Q: What is the target, and where does the binder sit on it?

A: It is an SH3b domain-containing protein from Streptomyces, possibly just one domain of it. The site combines a largely hydrophobic helical stretch near the N-terminus with strands and loops further along the chain. All structures here are computed, as is every verdict on whether binding strengthens, weakens or holds.

Q: The target sequence is: MKARLAAAVSAATASAALITLATATGANADSSGSQVTTYPNAFYGTAKGGTGGLILRDRAGNPTASGIGEGTRFKIEATCFRADGVELLKVVQTEPGGWGKLYEGYVRRAFANVPPSLPC

The starting binder, a helical minibinder of 73 residues, is: MEKIIKKLMKQPQGIYLRQFSKELKAAKSRKQAKKIFKSYKKLMKKLEKTSKEKKIYKLMLKVVKYIEKKVLN

In silico complex, binder last:
């Protein structure tokens, strides 16, 4: 089973390697109505590079049509919880640079750059 | 099918297929893989229904189903 899973994933991964730059410019970005809010003692993160962004998810970890663009900071509001063994962060987009209609939701911690002081 | 995957990965909408690939690559169990397939099939169906570019999401749904068959069968 793991060998089949790894083989299928490898084929898809090879296709993904060259696409990051060309597709990161998608027109799914928000309108002009962005609001930037900075809170004292807040933690912020960004999408890990090379992916084109972070898809926002529901609390169970299911992807939505919305996401946060690569290089856009997001506020981390909650940590230390999982969905089906996958660690999630509750986040809010506080800067322009996302796509879709949602500005908050959950992201996979493993796909985010987070401060080293972030709990858990 | 690989030619179709490569073309879809180059489109702006390919972000969803790239995230699907990244999650599947990180999956540690058959159970996690099954959830990933279910979640992305649901997402692609939603995008097909709500997008002006229905054809691209219909193709992405076919890709997810194809990979699901190869991985789980």
């Amino acid at each position: 089973m793991k060998a089949r899973l790894a083989a299928a994933v490898s084929a898809a991964t090879a296709s993904a390697a060259l696409i990051t730059l060309a597709t990161a410019t998608g027109a799914n970005a928000d309108s002009s109505g962005s609001q930037v809010t900075t809170y004292p003692n807040a933690f912020y993160g960004t999408a890990k590079g090379g992916t084109g962004g972070l898809i926002l998810r529901d609390r169970a970890g299911n992807p939505t049509a919305s996401g946060i663009g690569e290089g856009t900071r997001f506020k981390i509001e909650a940590t230390c919880f999982r969905a089906d063994g996958v660690e999630l962060l509750k986040v809010v987009q506080t800067e322009p640079g996302g796509w879709g209609k949602l500005y908050e939701g959950y992201v996979r911690r493993a796909f985010a750059n987070v401060p080293p002081s972030l709990p858990c | 099918m690989e030619k179709i995957i490569k073309k879809l990965m180059k489109q702006p909408q390919g972000i969803y297929l790239r995230q699907f690939s990244k999650e599947l690559k990180a999956a540690k169990s058959r159970k996690q893989a099954k959830k990933i397939f279910k979640s992305y099939k649901k997402l692609m169906k939603k995008l097909e229904k709500t997008s002006k570019e229905k054809k691209i999401y219909k193709l992405m749904l076919k890709v997810v189903k194809y990979i699901e068959k190869k991985v789980l069968n």

Each design mutates the baseline, meaning the best binder so far. What happens with p.Lys25Arg and p.Leu47Val?

A: Predicted affinity decreases sharply. In the baseline, binder Lys25 rests against target Val9, and binder Leu47 grazes target Ala65. The variant has no reliable modelled placement, and such light contacts do not explain why two conservative changes cost so much.

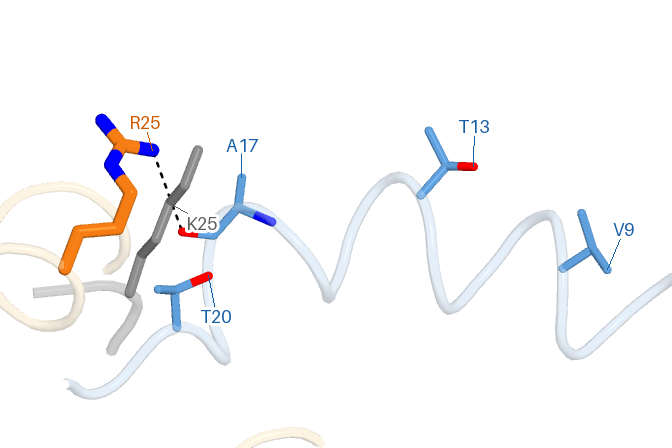
The binder's p.Lys25Arg near target Val9 and Thr13, with the old side chain gray, the new one orange and target residues blue. Here and below, any dashes link polar atoms that lie close in one sampled model; the description keeps to bonds found in a majority of the models.

Q: What about p.Leu43Glu?

A: It brings a large decrease in predicted affinity. Binder Leu43, in helix 3, lies against target Pro63, Thr64 and Ala65, and with glutamate the complex cannot be modelled with confidence. This uncharged loop segment probably favors a hydrocarbon side chain, since a carboxylate would shed water there without gaining a countercharge.

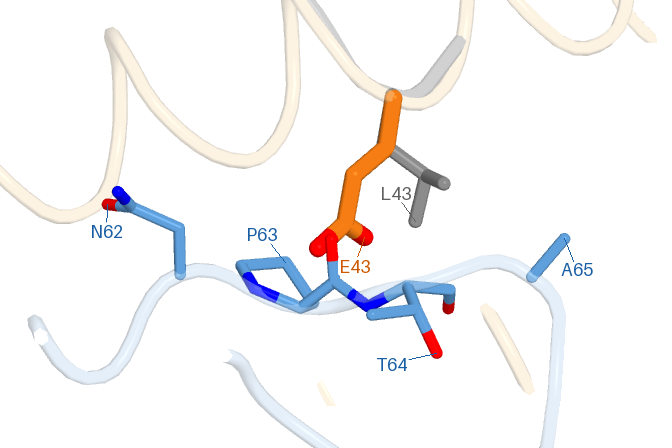
The binder's p.Leu43Glu, overlaid on the earlier pose, beside target Pro63, Thr64 and Ala65.

Q: How do p.Arg30Ala and p.Tyr40Phe fare?

A: Predicted affinity decreases steeply. Binder Arg30 has no lasting hold on the target, while the ring of binder Tyr40 leans on target Pro63. Phenylalanine keeps the ring and drops the hydroxyl, but the variant's placement is too uncertain to show which mutation matters.

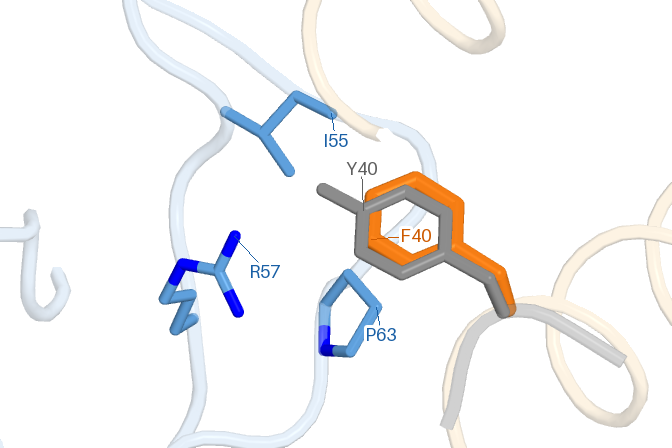
The binder's p.Tyr40Phe with target Ile55, Arg57 and Pro63.

Q: And p.Lys10Phe with p.Lys35Gly?

A: The pair greatly decreases predicted affinity. Binder Lys10 only brushes target Ile19, but binder Lys35 forms a salt bridge with target Asp84 and a hydrogen bond to the backbone of target Ala60. Glycine can supply neither and tends to destabilize helices. That is a plausible cause, though no dependable complex emerges and the phenylalanine may contribute.

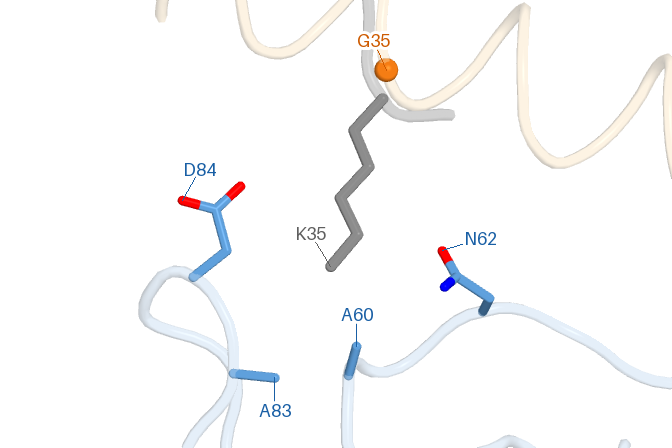
The binder's p.Lys35Gly near target Ala60 and Asp84.

Q: What does p.Leu24Asp do?

A: Predicted affinity decreases by a wide margin. Binder Leu24, in helix 2, makes a hydrophobic contact with target Leu5. Aspartate leaves the binding mode unresolved, presumably because a short, charged side chain is a poor partner for leucine and less suited to a helix.

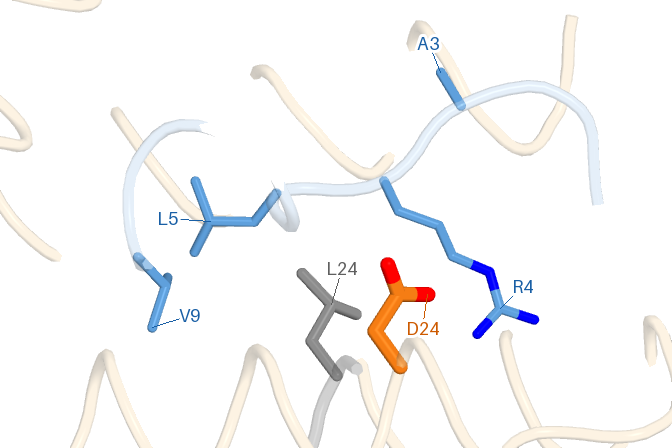
The binder's p.Leu24Asp near target Arg4, Leu5 and Val9.

Q: What follows from p.Lys22Trp?

A: Predicted affinity increases greatly, and this design becomes the baseline. Binder Lys22 lies against target Thr51 and Phe111. Tryptophan keeps both, also covers target Gly50, and hydrogen-bonds to that glycine's backbone. The indole probably fits because it offers a broad nonpolar face and a hydrogen-bond donor together.

The binder also resettles, bringing its Arg18 against target Thr51 and letting its Gln19 bond to that residue's backbone. Binder Tyr16 trades its hydrogen bond with target Trp99 for a packing contact, while binder Leu43 and Val71 leave target Thr64 and Leu5, respectively.

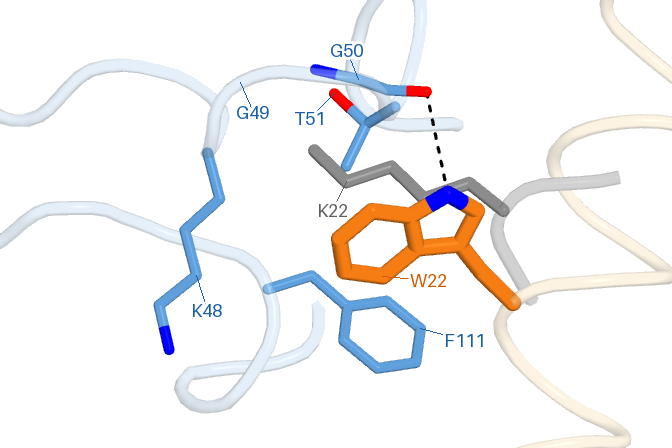
The binder's p.Lys22Trp with target Gly50, Thr51 and Phe111.

Q: With Trp22 in the binder, what of p.Gln19His and p.Lys70Glu?

A: There is a large decrease in predicted affinity. Binder Gln19 hydrogen-bonds to the target backbone at Thr51, Gly53 and Ile55. Histidine still touches Ile55 and meets Leu54, but keeps only the Gly53 bond, and binder Trp22 loses its bond to target Gly50. Position 70 stays off the interface. A rigid ring may be unable to match the flexible amide's reach, although the two mutations are not separated.

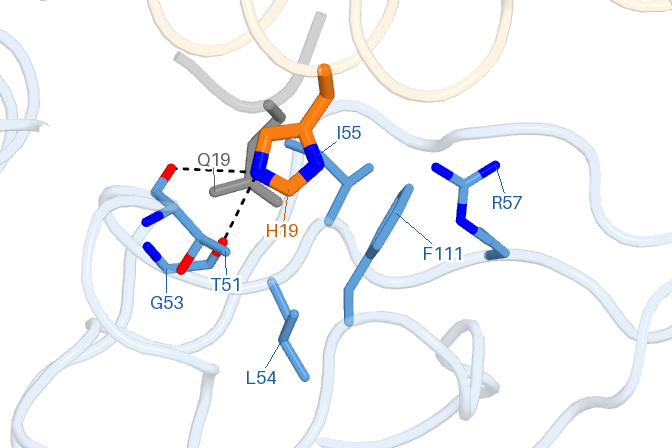
The binder's p.Gln19His with target Thr51, Gly53, Leu54 and Ile55.

Q: How about p.Glu23Lys together with p.Lys35Arg?

A: Predicted affinity decreases heavily. Binder Glu23 forms salt bridges with target Arg57 and Arg108, so lysine would put a positive charge between positive neighbors. Arginine at binder position 35 could in principle still pair with target Asp84. The charge reversal is therefore the likelier culprit, but there is no trustworthy structure to confirm it.

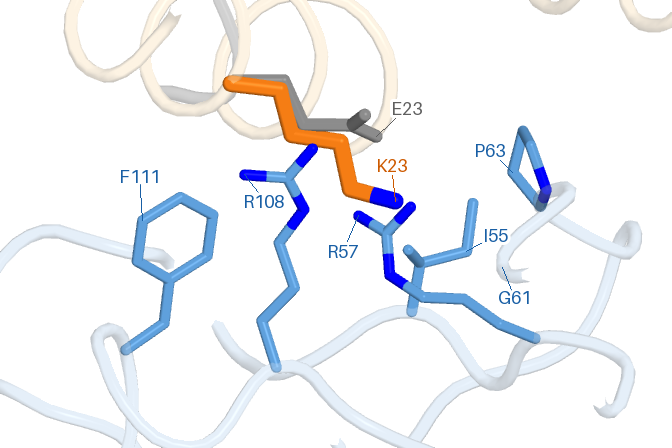
The binder's p.Glu23Lys, overlaid on the earlier pose, near target Arg57, Arg108 and Phe111.

Q: What comes of p.Lys25Leu and p.Leu43Val?

A: They decrease predicted affinity. Binder Leu25 reaches target Val9, which Lys25 no longer holds in this baseline. Binder Val43 keeps target Pro63 and Ala65 and adds Thr64. However, the binder moves: its Tyr16 leaves target Ala65 to bond with the Thr64 backbone, and its Arg18 leaves target Thr51. New contacts at the mutated positions need not mean a better interface overall.

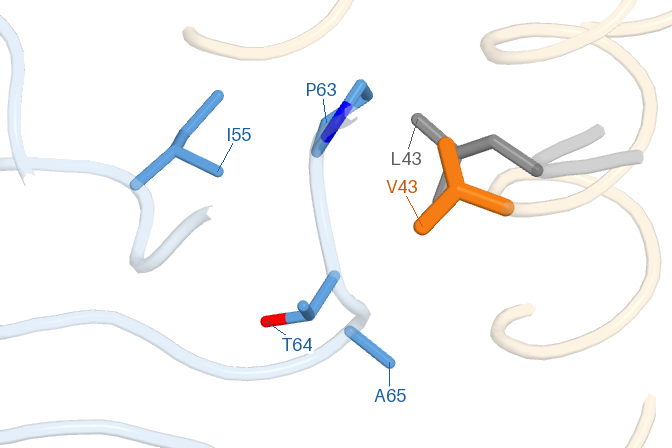
The binder's p.Leu43Val with target Pro63, Thr64 and Ala65.

Q: What is the result of p.Arg18Trp and p.Ser21Val?

A: Predicted affinity decreases substantially. Binder Trp18 stays against target Thr51, as arginine does, and adds a bond to its backbone. Binder Val21 meets target Ala12 and Thr13, where serine has no regular partner. Yet binder Gln19 and Trp22 lose their bonds to the target backbone at Ile55 and Gly50, respectively. The added bulk may pull helix 2 out of its preferred position.

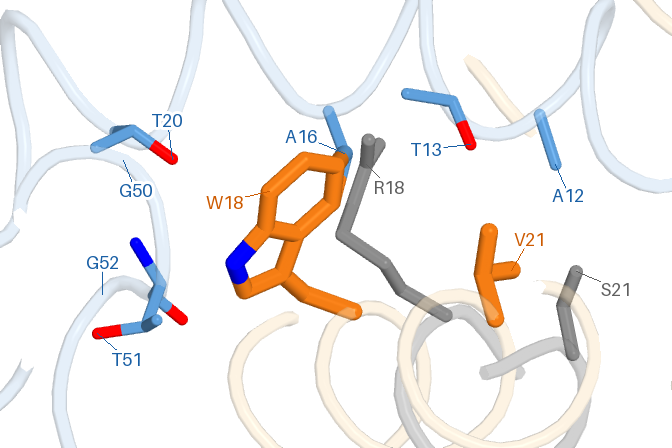
The binder's p.Arg18Trp and p.Ser21Val with target Ala12, Thr13 and Thr51.

Q: And p.Met9Val combined with p.Leu43Val?

A: A decrease in predicted affinity results. Neither residue at binder position 9 holds the target consistently. Binder Val43 again touches target Pro63, Thr64 and Ala65, and binder Tyr16 and Arg18 lose the same contacts as in the earlier Val43 design. The repetition suggests that the shorter, branched valine drives the rearrangement, though it is not tested alone.

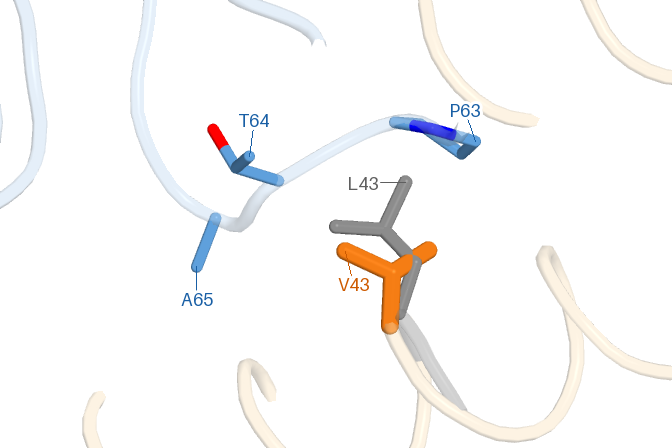
The binder's p.Leu43Val near target Pro63, Thr64 and Ala65, with the old binder overlaid on the new pose.

Q: What does p.Ile15Val change?

A: Predicted affinity decreases. Binder Ile15 spans target Gly52 and Trp99, whereas valine, one carbon shorter, reaches only Trp99. The binder adjusts and picks up contacts on the target's helical stretch, but these apparently do not compensate. The extra carbon seems useful for filling the space beside the glycine.

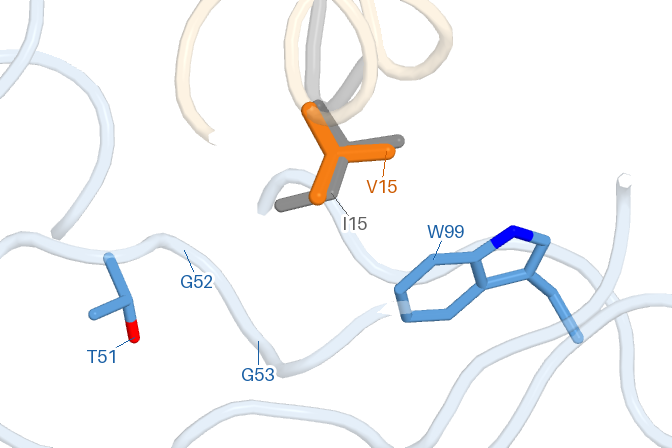
The binder's p.Ile15Val near target Gly52 and Trp99, with the old binder overlaid on the new pose.

Q: How do p.Lys25Gln and p.Ile67Met turn out?

A: Predicted affinity shows a major decrease. Neither binder position engages the target consistently, before or after, so direct contacts offer no explanation. The effect may be indirect: the binder sits differently, its Arg18 leaves target Thr51, and its Gln19 loses the backbone bonds to target Thr51 and Ile55.

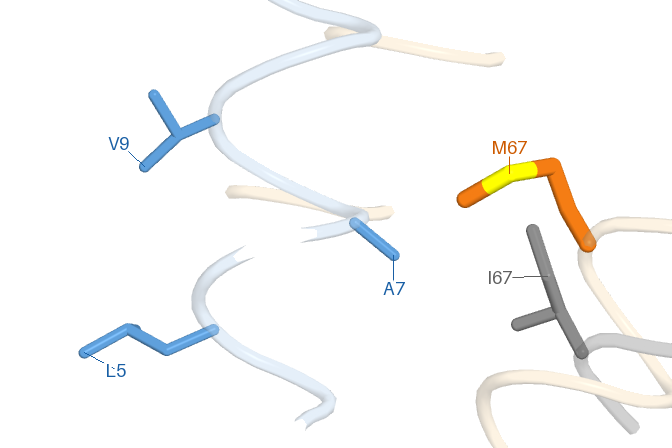
The binder's p.Ile67Met with target Leu5, Ala7 and Val9.

Q: What about p.Ala26Asp?

A: Predicted affinity is essentially unchanged, and the baseline stays. Binder Ala26 touches target Phe111, and aspartate retains that contact while adding a salt bridge to target Arg108. That arginine already pairs with binder Glu23, so another acid may gain only enough to offset its partial loss of water.

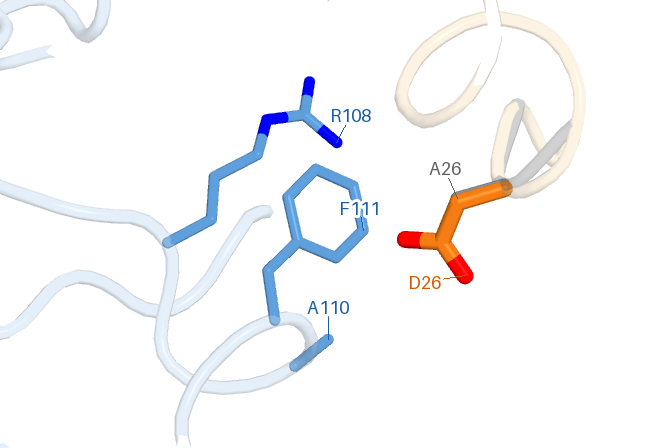
The binder's p.Ala26Asp near target Arg108 and Phe111, with the old binder overlaid on the new pose.

Q: What is the effect of p.Tyr16Ile?

A: It decreases predicted affinity drastically. Binder Tyr16 nestles among target Ile55, Ala65 and Trp99 and hydrogen-bonds to the Ala65 backbone. Isoleucine merely skims Trp99. Hydrophobicity alone seems insufficient here, where the long ring and its polar tip connect several parts of the target.

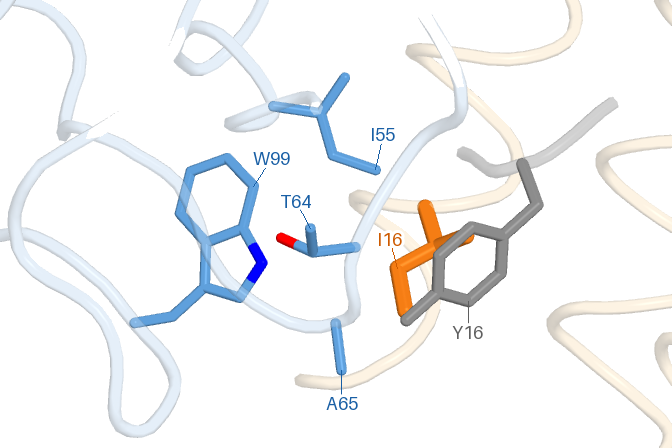
The binder's p.Tyr16Ile with target Ile55, Ala65 and Trp99.

Q: And p.Gln11Ser with p.Ala33Leu?

A: Predicted affinity holds about level, so neither is kept. Binder positions 11, in a loop, and 33, in helix 3, lack persistent target contacts in either design. Binder Gln32 gains a bond to the backbone of target Asp84, and binder Tyr16 slips off target Trp99, with no evident net effect.

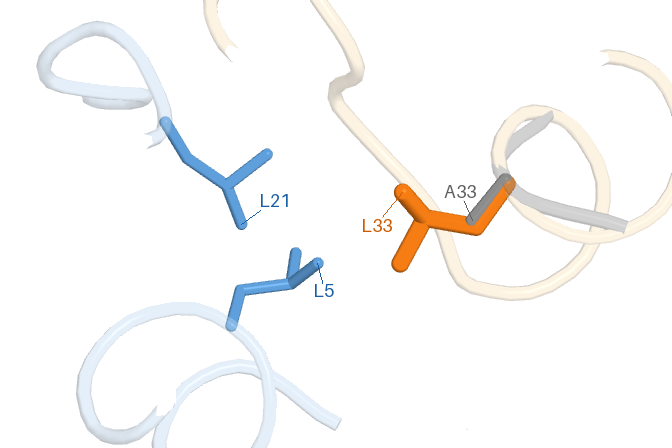
The binder's p.Ala33Leu with target Leu5 and Leu21, the old binder overlaid on the new pose.

Q: What happens with p.Gly14Tyr?

A: Predicted affinity stays much the same, and the baseline stands. Tyrosine at binder position 14 reaches target Leu21, which glycine does not, and the remaining interface is undisturbed. There seems to be room for a ring, but little reward for this contact.

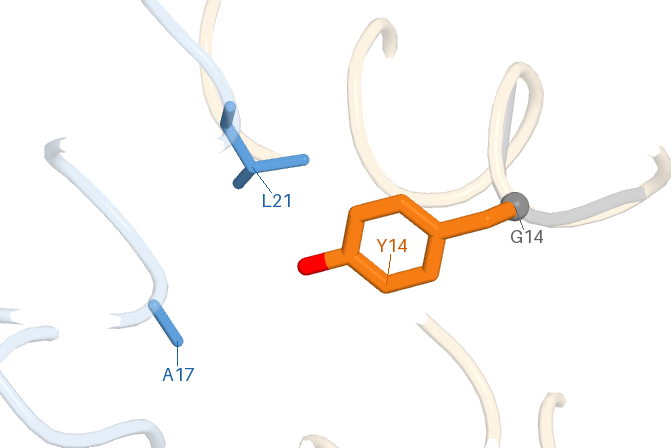
The binder's p.Gly14Tyr near target Ala17 and Leu21, with the old binder overlaid on the new pose.

Q: How do p.Glu23Asp and p.Tyr40Trp fare?

A: Predicted affinity increases, and both join Trp22 in the new baseline. Binder Asp23 preserves the salt bridges to target Arg57 and Arg108, though it gives up glutamate's contact with target Phe111. Binder Trp40 keeps target Pro63 and extends to Ile55. Binder Gln19, Ser39 and Leu43 also settle against target Leu54, Asn62 and Thr64, respectively. A shorter acid and a broader ring may allow a closer fit, but the gain belongs to the pair.

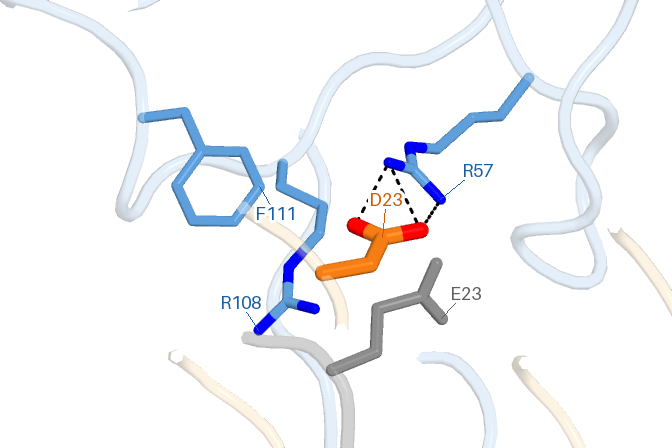
The binder's p.Glu23Asp with target Arg57, Arg108 and Phe111.

Q: What do p.Ile5Val and p.Lys25Glu do to that baseline?

A: They cause a large decrease in predicted affinity. Binder Ile5 now touches target Ser15, a contact valine loses. Binder Lys25 is back against target Val9, which glutamate hardly reaches. As the binder repositions, its Tyr16 stops packing against target Ala65 and Trp99, and its Arg18 leaves target Thr51. Peripheral changes may thus unsettle the center, though either mutation could be responsible.

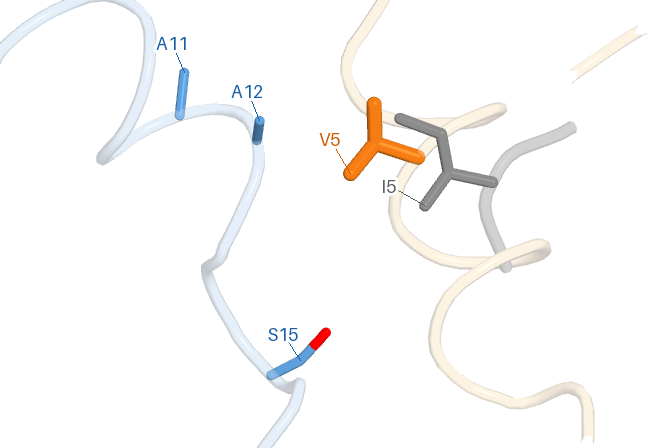
The binder's p.Ile5Val near target Ala11, Ala12 and Ser15.

Q: Which design is best overall?

A: The one carrying p.Lys22Trp, p.Glu23Asp and p.Tyr40Trp. Its predicted affinity is far above the starting binder's, and its interface is modelled with confidence.

Its sequence is: MEKIIKKLMKQPQGIYLRQFSWDLKAAKSRKQAKKIFKSWKKLMKKLEKTSKEKKIYKLMLKVVKYIEKKVLN

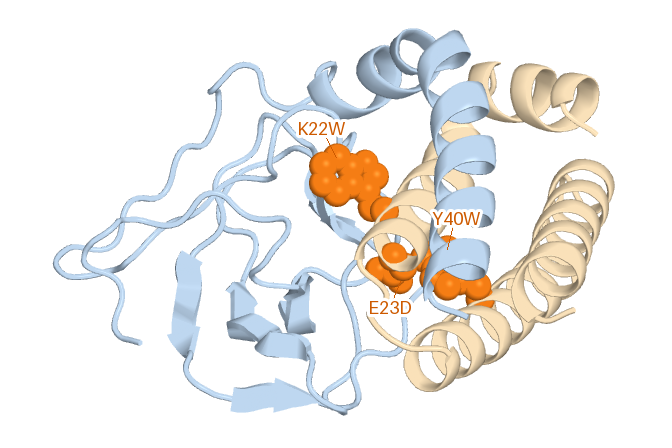
The final complex, with the target pale blue, the binder pale orange and side chains that differ from the start as orange spheres.

Q: What does this target want from a binder?

A: The predictions favor an interface centered on binder helix 2. Tryptophan at 22, against target Gly50, Thr51 and Phe111, is the clearest gain. Tyrosine at 16 links target Ile55, Ala65 and Trp99, and isoleucine at 15 fills in beside Gly52. Leucine at 24 is preferred over aspartate. Designs with paired mutations also point to glutamine at 19 for backbone hydrogen bonds, and an acid at 23 for target Arg57 and Arg108.

In binder helix 3, they favor leucine at 43 along target Pro63 to Ala65 and, less certainly, lysine at 35 facing target Asp84. Tryptophan at 40, covering target Ile55 and Pro63, is favored in combination with aspartate at 23.

They argue against acids at 24 or 43, smaller side chains at 15 or 16, and probably valine at 43 or a positive charge at 23. Every design replacing binder Lys25 has lower predicted affinity, though each carries a second mutation. Extra contacts are no guarantee of a predicted gain, especially when they come at the expense of helix 2's hydrogen bonds to the target backbone.